# Designing a minibinder for DNA-binding protein HU 1

The target is DNA-binding protein HU 1 from Acidobacteriota, a member of a family that bends and compacts bacterial DNA. The site spans a largely hydrophobic surface of helices and strands, bordered by lysines and arginines.

Target sequence: MSKTAKPETLGIPELAAALADANDLTKARAKAILDGLRDEIVNALLADKRVNMFGLGTFEVRATKEKMGRNPKTGESIKIPAGRKAVFKAAKGLKDQL

Starting binder: DNAFEFEMVLPGPGGYADMTYEELAQNYRDNIDELRELLEQEGLSDVERAMIAFLIEIAKAFLERVLEAMAADQ

This is the structural model for those sequences.
């Protein structure tokens, strides 16, 4: 191990190491695959697509509703624009593992 | 029993009309902090920890995109 190794949380480097070991890949190749997966999920969400990751959960895009607020200076109702949000929902049985 | 659900605003047109890049970046930092606080909770399964860690990576990717846009715009 190098000077300090702190594998307390699973980021891309730590996940890459686990996948490389389990699948006979280099760490660099495993990292590239995970980076690509992350990027593809991000791109899908920006394109309003749904990503279903069996056994883990679903990423989807949900519209946020236009709503009325109040201008604190004038007291007039103002329109807060609609928007979009990315939502991750964990698989129903993720915690129960059969 | 409750399904875990996590939300992040999307950048760009149709995402949020008037947020500045600085506001977006702060929003994604707040999302990351929320997820890190969840990781500190006791009783999480290994799968739950891995899931939250991957969500942090997604949020970091959105943050990175905003920071790149800020640098290009500056």
């Amino acid at each position: 191990m190098s000077k300090t190794a702190k594998p307390e949380t699973l980021g891309i480097p730590e996940l890459a190491a686990a996948l490389a070991d389990a699948n006979d890949l280099t760490k660099a190749r495993a990292k590239a695959i995970l980076d690509g997966l992350r990027d593809e999920i991000v791109n899908a969400l920006l394109a309003d697509k749904r990503v279903n990751m069996f056994g883990l959960g679903t990423f989807e895009v949900r519209a946020t509703k236009e709503k009325m607020g109040r201008n604190p200076k004038t007291g007039e109702s103002i329109k807060i624009p609609a928007g979009r949000k990315a939502v991750f929902k964990a698989a129903k049985g993720l915690k129960d593992q059969l | 029993d409750n399904a875990f659900e996590f939300e992040m605003v999307l950048p760009g047109p149709g995402g949020y009309a008037d947020m500045t890049y600085e506001e977006l970046a702060q929003n994604y930092r707040d999302n990351i902090d929320e997820l890190r606080e969840l990781l500190e909770q006791e009783g999480l399964s290994d799968v739950e920890r891995a899931m939250i860690a991957f969500l942090i990576e997604i949020a970091k990717a959105f943050l990175e995109r905003v920071l790149e846009a800020m640098a290009a715009d500056q």

The 74-residue binder pairs a strand with target residues 84–90 and lays its second helix across the site. All structures and binding changes here come from computation, not lab measurement. Each variant is built on, and compared with, the baseline: the best design so far. Substitutions are always in the binder.

## Phe6→Ile, Leu39→Phe, Ala50→Val, Met51→Phe

Q: Is this variant predicted to bind more strongly than the baseline?

A: No, more weakly. In the second helix, Met51 rests against target Leu56, Phe88 and Leu94. Phe51 adds target Met53 and Phe59 but gives up Leu94, and binder Ile58 loses target Arg38. A rigid ring may fit less well than flexible methionine, though any of the substitutions could be responsible. Ile6 keeps its backbone hydrogen bond, while Phe39 and Val50 gain packing.

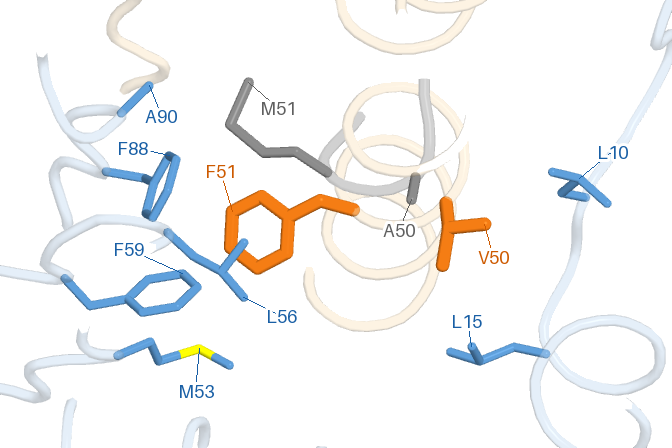
Met51→Phe and Ala50→Val near target Leu10, Leu15, Leu56 and Phe88, with old side chains gray, new ones orange and target residues blue. Each close-up shows one of several predicted models, with close polar atoms joined by dashes; the text goes by what most predictions agree on, which may be fewer bonds.

## Asp18→Asn, Glu42→Asp, Ala50→Val

Q: Does this variant lose predicted affinity?

A: No, it is about preserved, and the baseline stays. Val50 again reaches target Leu10 and Leu15, where alanine only grazed Leu10, but the extra hydrophobic contact brings no evident gain. The two loop substitutions merely brush the target.

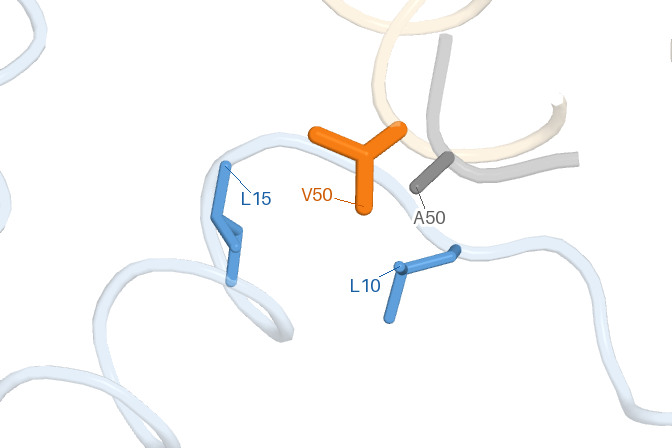
Ala50→Val beside target Leu10 and Leu15.

## Met51→Tyr, Ile58→Ser

Q: Is this variant's predicted binding better, worse or tied?

A: Far worse, with no reliable placement on the target. Tyrosine brings a bulky, polar-tipped ring to Met51's hydrophobic patch. Serine removes the side chain that covered target Arg38, Ile41 and Val42. Either could undermine the helix's fit.

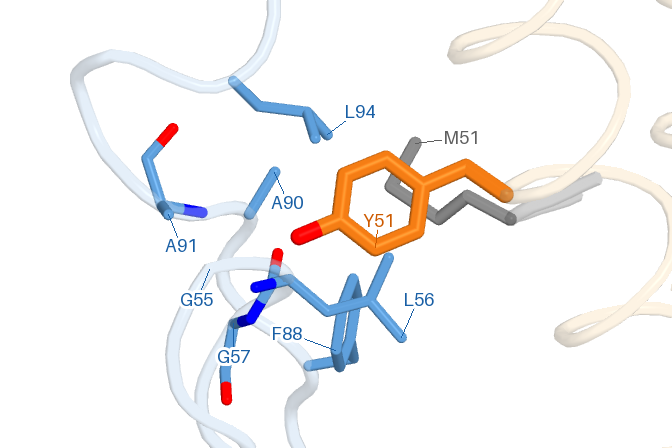
Met51→Tyr, overlaid on the earlier pose, near target Leu56, Phe88 and Leu94.

## Asp1→Ser, Asn2→Pro, Glu64→Arg

Q: Is this variant expected to be a stronger binder or a weaker one?

A: A stronger one, and it becomes the baseline. None of the old residues had a steady target contact. Now Ser1 grazes target Lys95, Pro2 stays clear, and Arg64 in the second helix sits near target Arg38, a like charge. These contacts don't explain the gain.

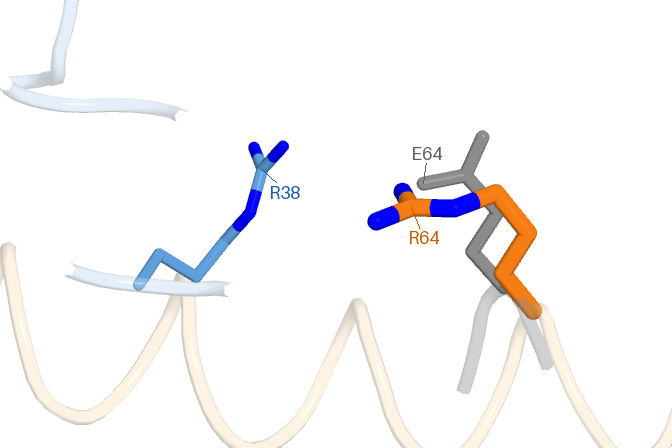
Glu64→Arg near target Arg38.

## Val47→Ile, Met51→Leu

Q: Does this variant bind more strongly than the baseline in the model?

A: No, about equally, so neither substitution is kept. Ile47 meets target Leu94 just as valine did. Leu51 holds target Phe88 while letting go of Ala90. Position 51 seems to accept another aliphatic side chain.

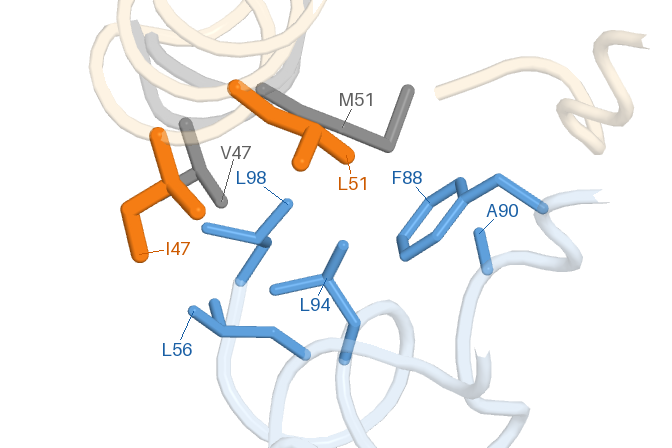
Met51→Leu and Val47→Ile near target Phe88, Ala90 and Leu94.

## Leu10→Lys, Ser45→Met, Ala50→Gln

Q: Is this variant predicted to lose affinity?

A: Yes, a great deal, and its binding position becomes uncertain. Binder Leu10, just past the strand, nestles among target Leu45, Val61 and residues 84–86. Burying a lysine there would be costly, making it the likeliest culprit. Gln50 also crowds a spot beside target Leu10, whereas Ser45 had no steady contact to lose.

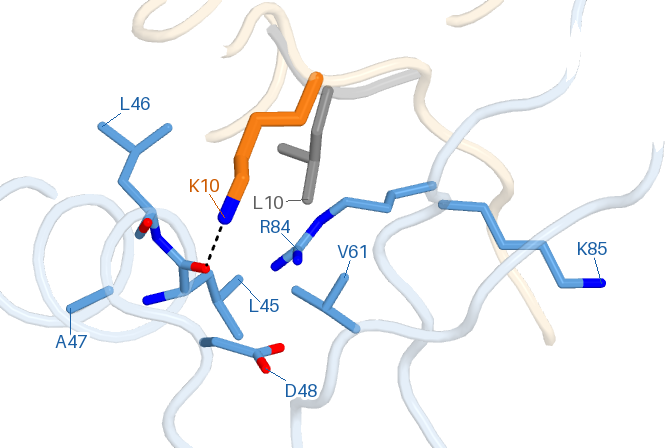
Leu10→Lys near target Leu45, Val61, Arg84 and Lys85.

## Phe6→Arg, Glu7→Arg, Glu40→Lys

Q: Better, worse or a tie in predicted binding?

A: Far worse; no dependable complex emerges. In the baseline's strand, Phe6 hydrogen-bonds through its backbone to target Phe88, and Glu7 forms a salt bridge with target Lys85. Arg7 would replace that attraction with repulsion. Glu40 lies off the interface, but all three substitutions add positive charge against an already basic target.

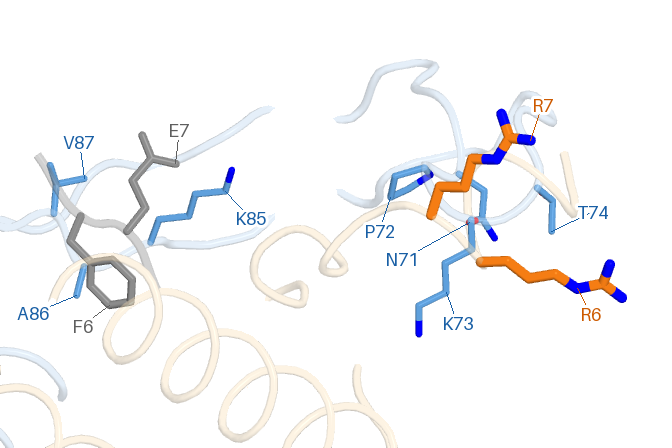
Glu7→Arg and Phe6→Arg, overlaid on the earlier pose, near target Lys85, Ala86 and Val87.

## Gly14→Leu, Asp18→Ile, Leu55→Asn, Ala61→Trp

Q: Which describes this variant's prediction, stronger binding or weaker?

A: Much weaker, without a trustworthy pose. Leu55, in the second helix, lies against target Phe59 and Phe88, and polar asparagine is a poor partner for those rings. The other positions only skimmed the target, though bulk in place of glycine or alanine could also disturb the fit.

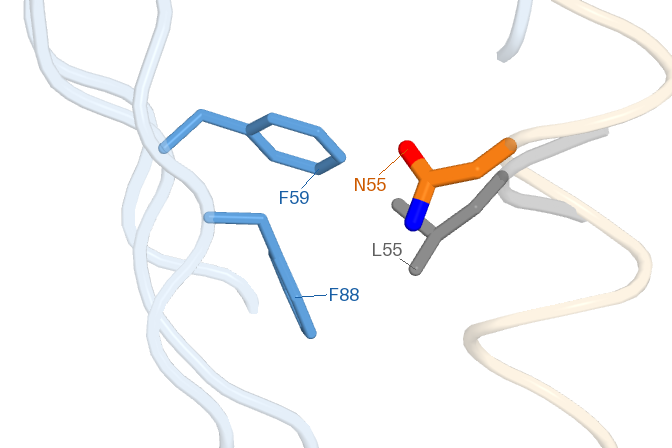
Leu55→Asn, overlaid on the earlier pose, beside target Phe59 and Phe88.

## Ser1→Ile, Ala53→Gln, Leu55→Val, Glu57→Ile

Q: Is this variant a stronger predicted binder than the baseline?

A: No, a far weaker one. Gln53 gains a hydrogen bond to the backbone of target Glu8, and Ile57 adds target Gly11. However, the shorter Val55 no longer reaches target Phe59, and Ile57 removes a negative charge beside target Arg38. Binder Phe54 also shifts from target Ile12 and Arg38 to Met53, while Ile1 has no steady contact. The losses plausibly outweigh the gains.

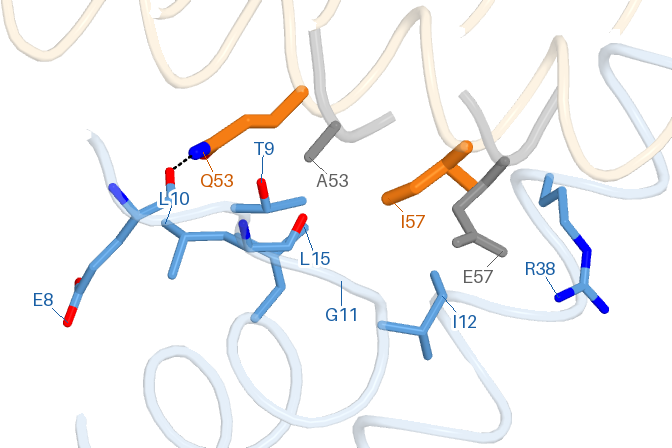
Glu57→Ile and Ala53→Gln near target Glu8, Leu10, Ile12 and Arg38.

## Ser1→Glu, Leu10→Val, Pro11→Ala

Q: Does this variant give up affinity in the prediction?

A: Yes, it does. Val10 keeps the backbone hydrogen bond to target Arg84, but trades target Leu45 and Val61 for Leu46. Ala11 drops proline's contact with Leu46, and Glu1 finds no steady partner. The smaller loop side chains probably fill this hydrophobic hollow less well.

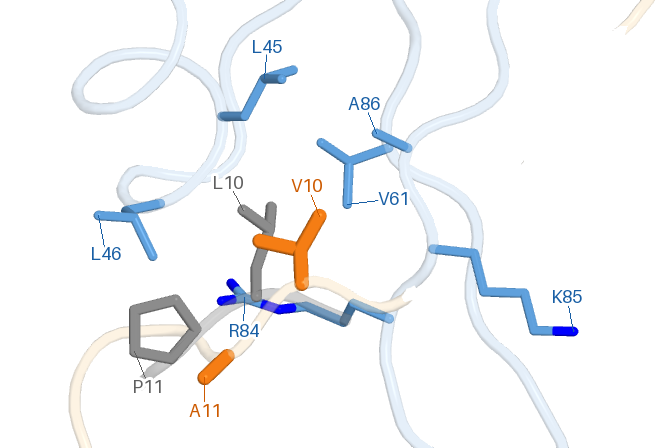
Leu10→Val and Pro11→Ala near target Leu45, Leu46 and Val61.

## Asp18→Val, Glu57→Trp, Arg64→Lys

Q: How does this variant's modelled binding rate: better, worse or tied?

A: Roughly tied, so the baseline holds. Trp57 keeps target Ile12 and Arg38 and extends to Leu34, suggesting that this position has room and needn't be acidic. Lys64 remains near target Arg38, and Val18 only grazes the target. Gains elsewhere may be offset by losses, including binder Leu10's contact with target Leu45.

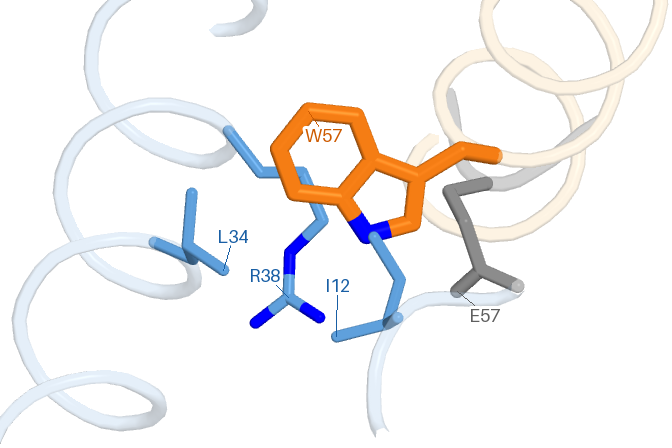
Glu57→Trp beside target Ile12, Leu34 and Arg38.

## Glu48→Gln, Phe54→Leu

Q: Does the model make this variant a stronger binder or a weaker one?

A: A stronger binder, and both second-helix substitutions carry forward. Glu48 only brushed target Lys95, whereas Gln48 hydrogen-bonds to target Gln97 and the backbone of Leu94. Its amide can donate a hydrogen bond, which a carboxylate cannot. Leu54 keeps target Ile41 and exchanges Ile12, Leu37 and Arg38 for Met53 and Phe59, perhaps seating the helix more snugly. Either change could account for the gain.

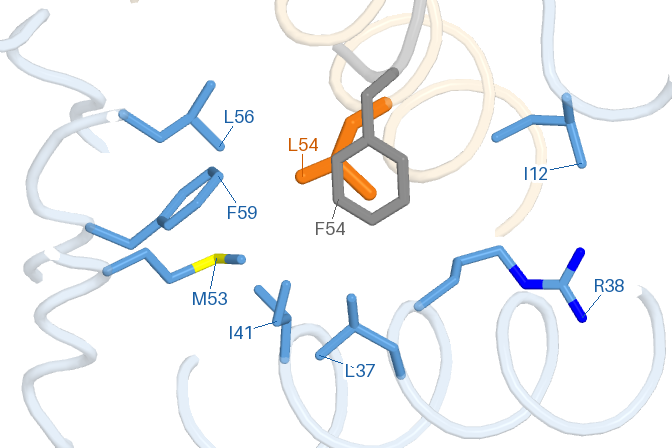
Phe54→Leu among target Ile12, Arg38, Ile41, Met53 and Phe59.

## Ala3→Glu, Ala17→Pro, Asp46→Glu, Glu57→Asp

Q: Is this variant expected to bind more tightly than the baseline?

A: Yes, and it becomes the new baseline. Near the binder's N-terminus, Glu3 rests against target Lys95, which alanine scarcely reached, and Glu5 gains a salt bridge to target Lys89. Asp57 retains the salt bridge with target Arg38, despite nearing target Asp35. Pro17 and Glu46 make only glancing contact. Better charge matching along the strand is a plausible explanation.

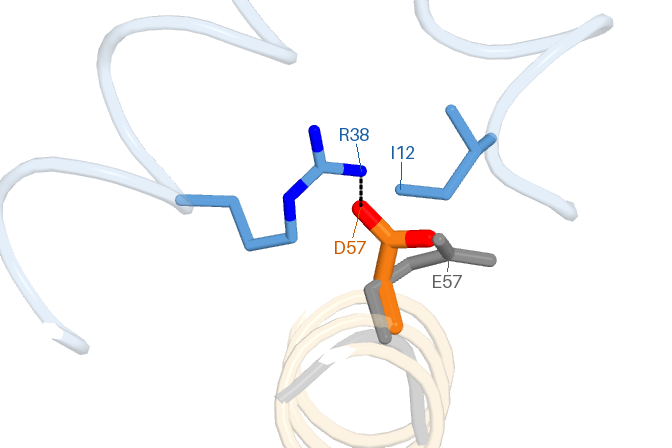
Glu57→Asp beside target Ile12 and Arg38.

## Pro2→Lys, Glu46→Lys, Gln48→Arg

Q: Does predicted affinity fall in this variant?

A: Yes, affinity is lost. Arg48 abandons glutamine's hold on target Leu94 and Gln97 and only brushes Leu98. The salt bridge from binder Glu5 to target Lys89 also disappears. Lys2 gains a backbone hydrogen bond to target Lys95, and Lys46 stays peripheral. Both the lost bonds and the added positive charge may contribute.

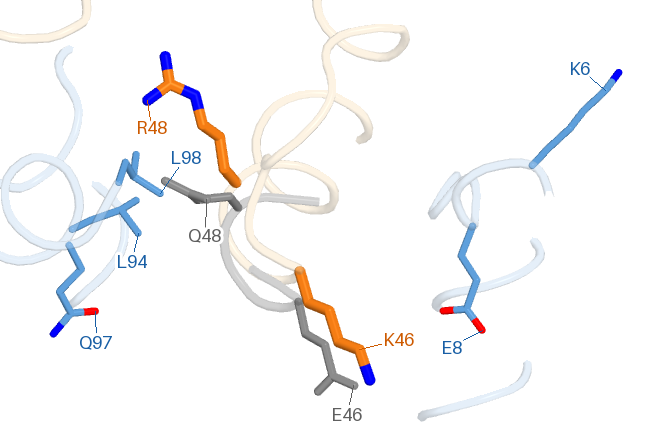
Gln48→Arg and Glu46→Lys near target Lys6, Glu8, Leu94 and Gln97.

## Val9→Pro, Asp18→Asn

Q: Is the computed binding of this variant better, worse or a tie?

A: About a tie, and the baseline is unchanged. At the strand's end, Pro9 touches the target as lightly as valine did, while Asn18 loosens from target Pro81. Binder Gly15 gains a backbone hydrogen bond to target Arg84, but binder Leu10 loses target Lys85 and Ala86. The loop seems to rearrange without net benefit.

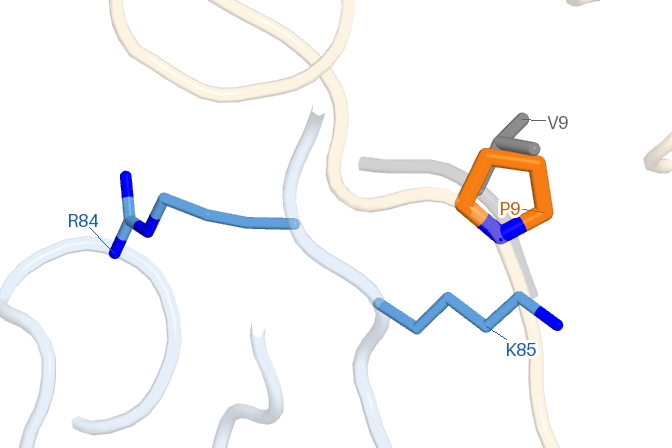
Val9→Pro beside target Arg84 and Lys85.

## Gln48→Ile, Leu54→Met, Arg64→Trp, Arg65→Trp

Q: Stronger or weaker: how is this variant predicted to bind?

A: Far more weakly. Ile48 cannot make glutamine's hydrogen bonds, and Met54 leaves target Ile41 and Met53 for Arg38. Neither tryptophan finds a steady contact, so Arg65's packing against target Leu46 is gone. Binder Leu55 also loses target Phe59. Contacts erode along the helix, so the blame may be shared.

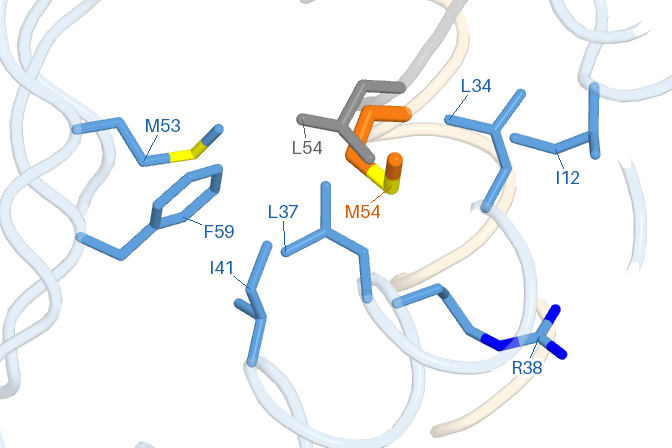
Leu54→Met near target Arg38, Ile41, Met53 and Phe59.

## Tyr16→Asp, Val47→Ile, Leu55→Gln, Arg64→Glu

Q: Does the prediction show this variant binding more strongly than the baseline?

A: No, much more weakly, and its placement is unreliable. Asp16 removes a loop ring that lay against target Gly83 and Arg84, and Gln55 offers a polar group to target Phe59 and Phe88. These are likelier causes than Ile47 or Glu64, both seen in earlier designs that docked.

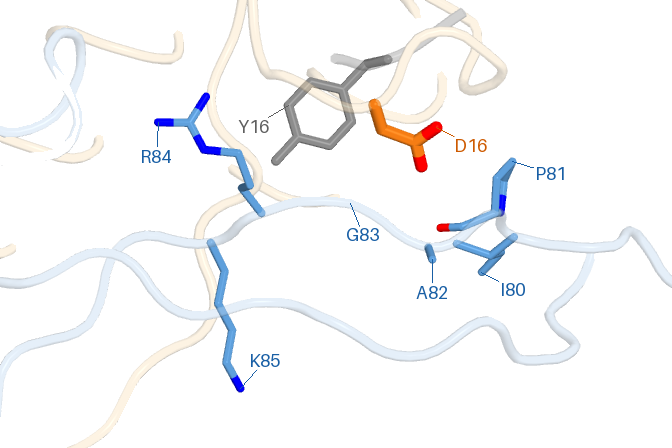
Tyr16→Asp near target Gly83, Arg84 and Lys85.

## Glu5→Asp, Leu55→Val, Arg65→Tyr

Q: Is this variant expected to lose affinity?

A: Yes, heavily, with no credible docked arrangement. Glu5 forms salt bridges with target Arg62 and Lys89, which the shorter aspartate may struggle to reach. Val55 previously fell short of target Phe59, and Tyr65 alters the contact with target Leu46. Their effects can't be separated.

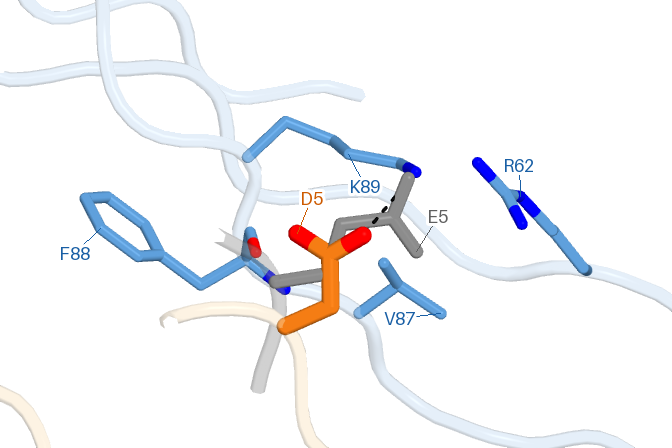
Glu5→Asp near target Arg62 and Lys89.

## Pro11→Ala, Pro17→Ala, Leu55→Asn

Q: Better, worse or tied, according to the prediction?

A: Far worse, and the binder's position is unresolved. Asn55 again takes a hydrophobic partner away from target Phe59 and Phe88. Losing the prolines may also loosen the loop, where Pro11 meets target Leu46 and Pro17 grazes target Ala82.

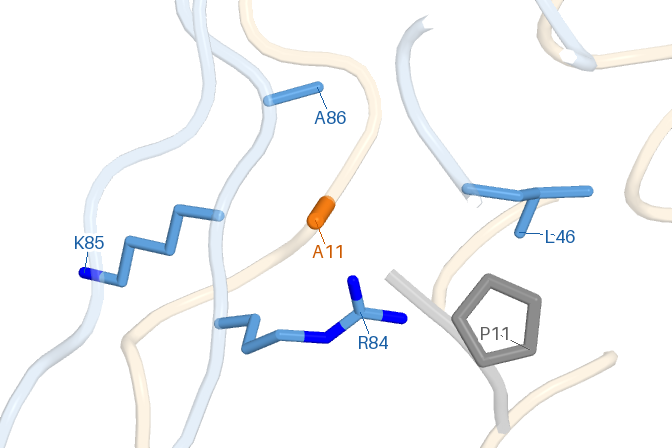
Pro11→Ala, overlaid on the earlier pose, near target Leu46 and Arg84.

## The final design

The best design carries Asp1→Ser, Asn2→Pro, Ala3→Glu, Ala17→Pro, Asp46→Glu, Glu48→Gln, Phe54→Leu, Glu57→Asp and Glu64→Arg. It is predicted to bind far better than the starting binder, with a confidently modelled interface.

Final binder: SPEFEFEMVLPGPGGYPDMTYEELAQNYRDNIDELRELLEQEGLSEVQRAMIALLIDIAKAFLRRVLEAMAADQ

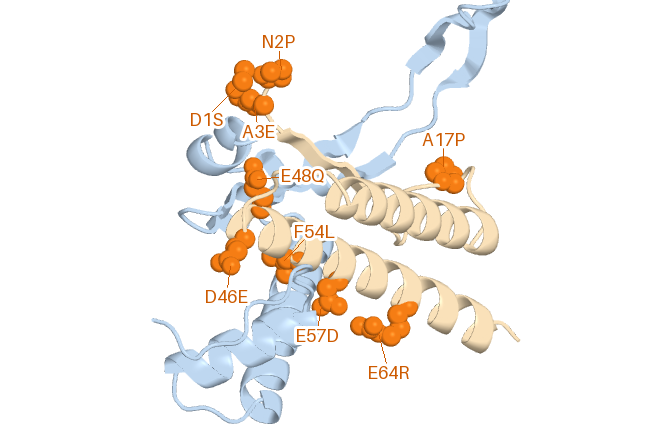
The final complex, with the target pale blue, the binder pale orange and side chains that differ from the start as orange spheres.

## What this target wants

Because substitutions came in groups, each position's role is inferred. The predictions favor a binder strand paired with the target through the backbone of positions 4, 6, 8 and 10, with glutamates at 3, 5 and 7 facing target Lys95, Lys89 and Lys85. In the following loop, they favor Leu10 and Pro11 against target Leu45, Leu46 and Val61.

On the second helix, they favor aliphatic side chains: methionine or leucine at 51, leucine at 54 and 55, and isoleucine at 58. Leu55, against target Phe59 and Phe88, stands out, since every variant replacing it fares far worse. At the edges, Gln48 supplies hydrogen bonds to target Leu94 and Gln97, and Asp57 pairs with target Arg38, though tryptophan also appears tolerated there.

The predictions argue against polar or shortened side chains at 10, 55 and 58, aromatic rings at 51, replacing Gln48 with arginine or isoleucine, and positive charge on the strand.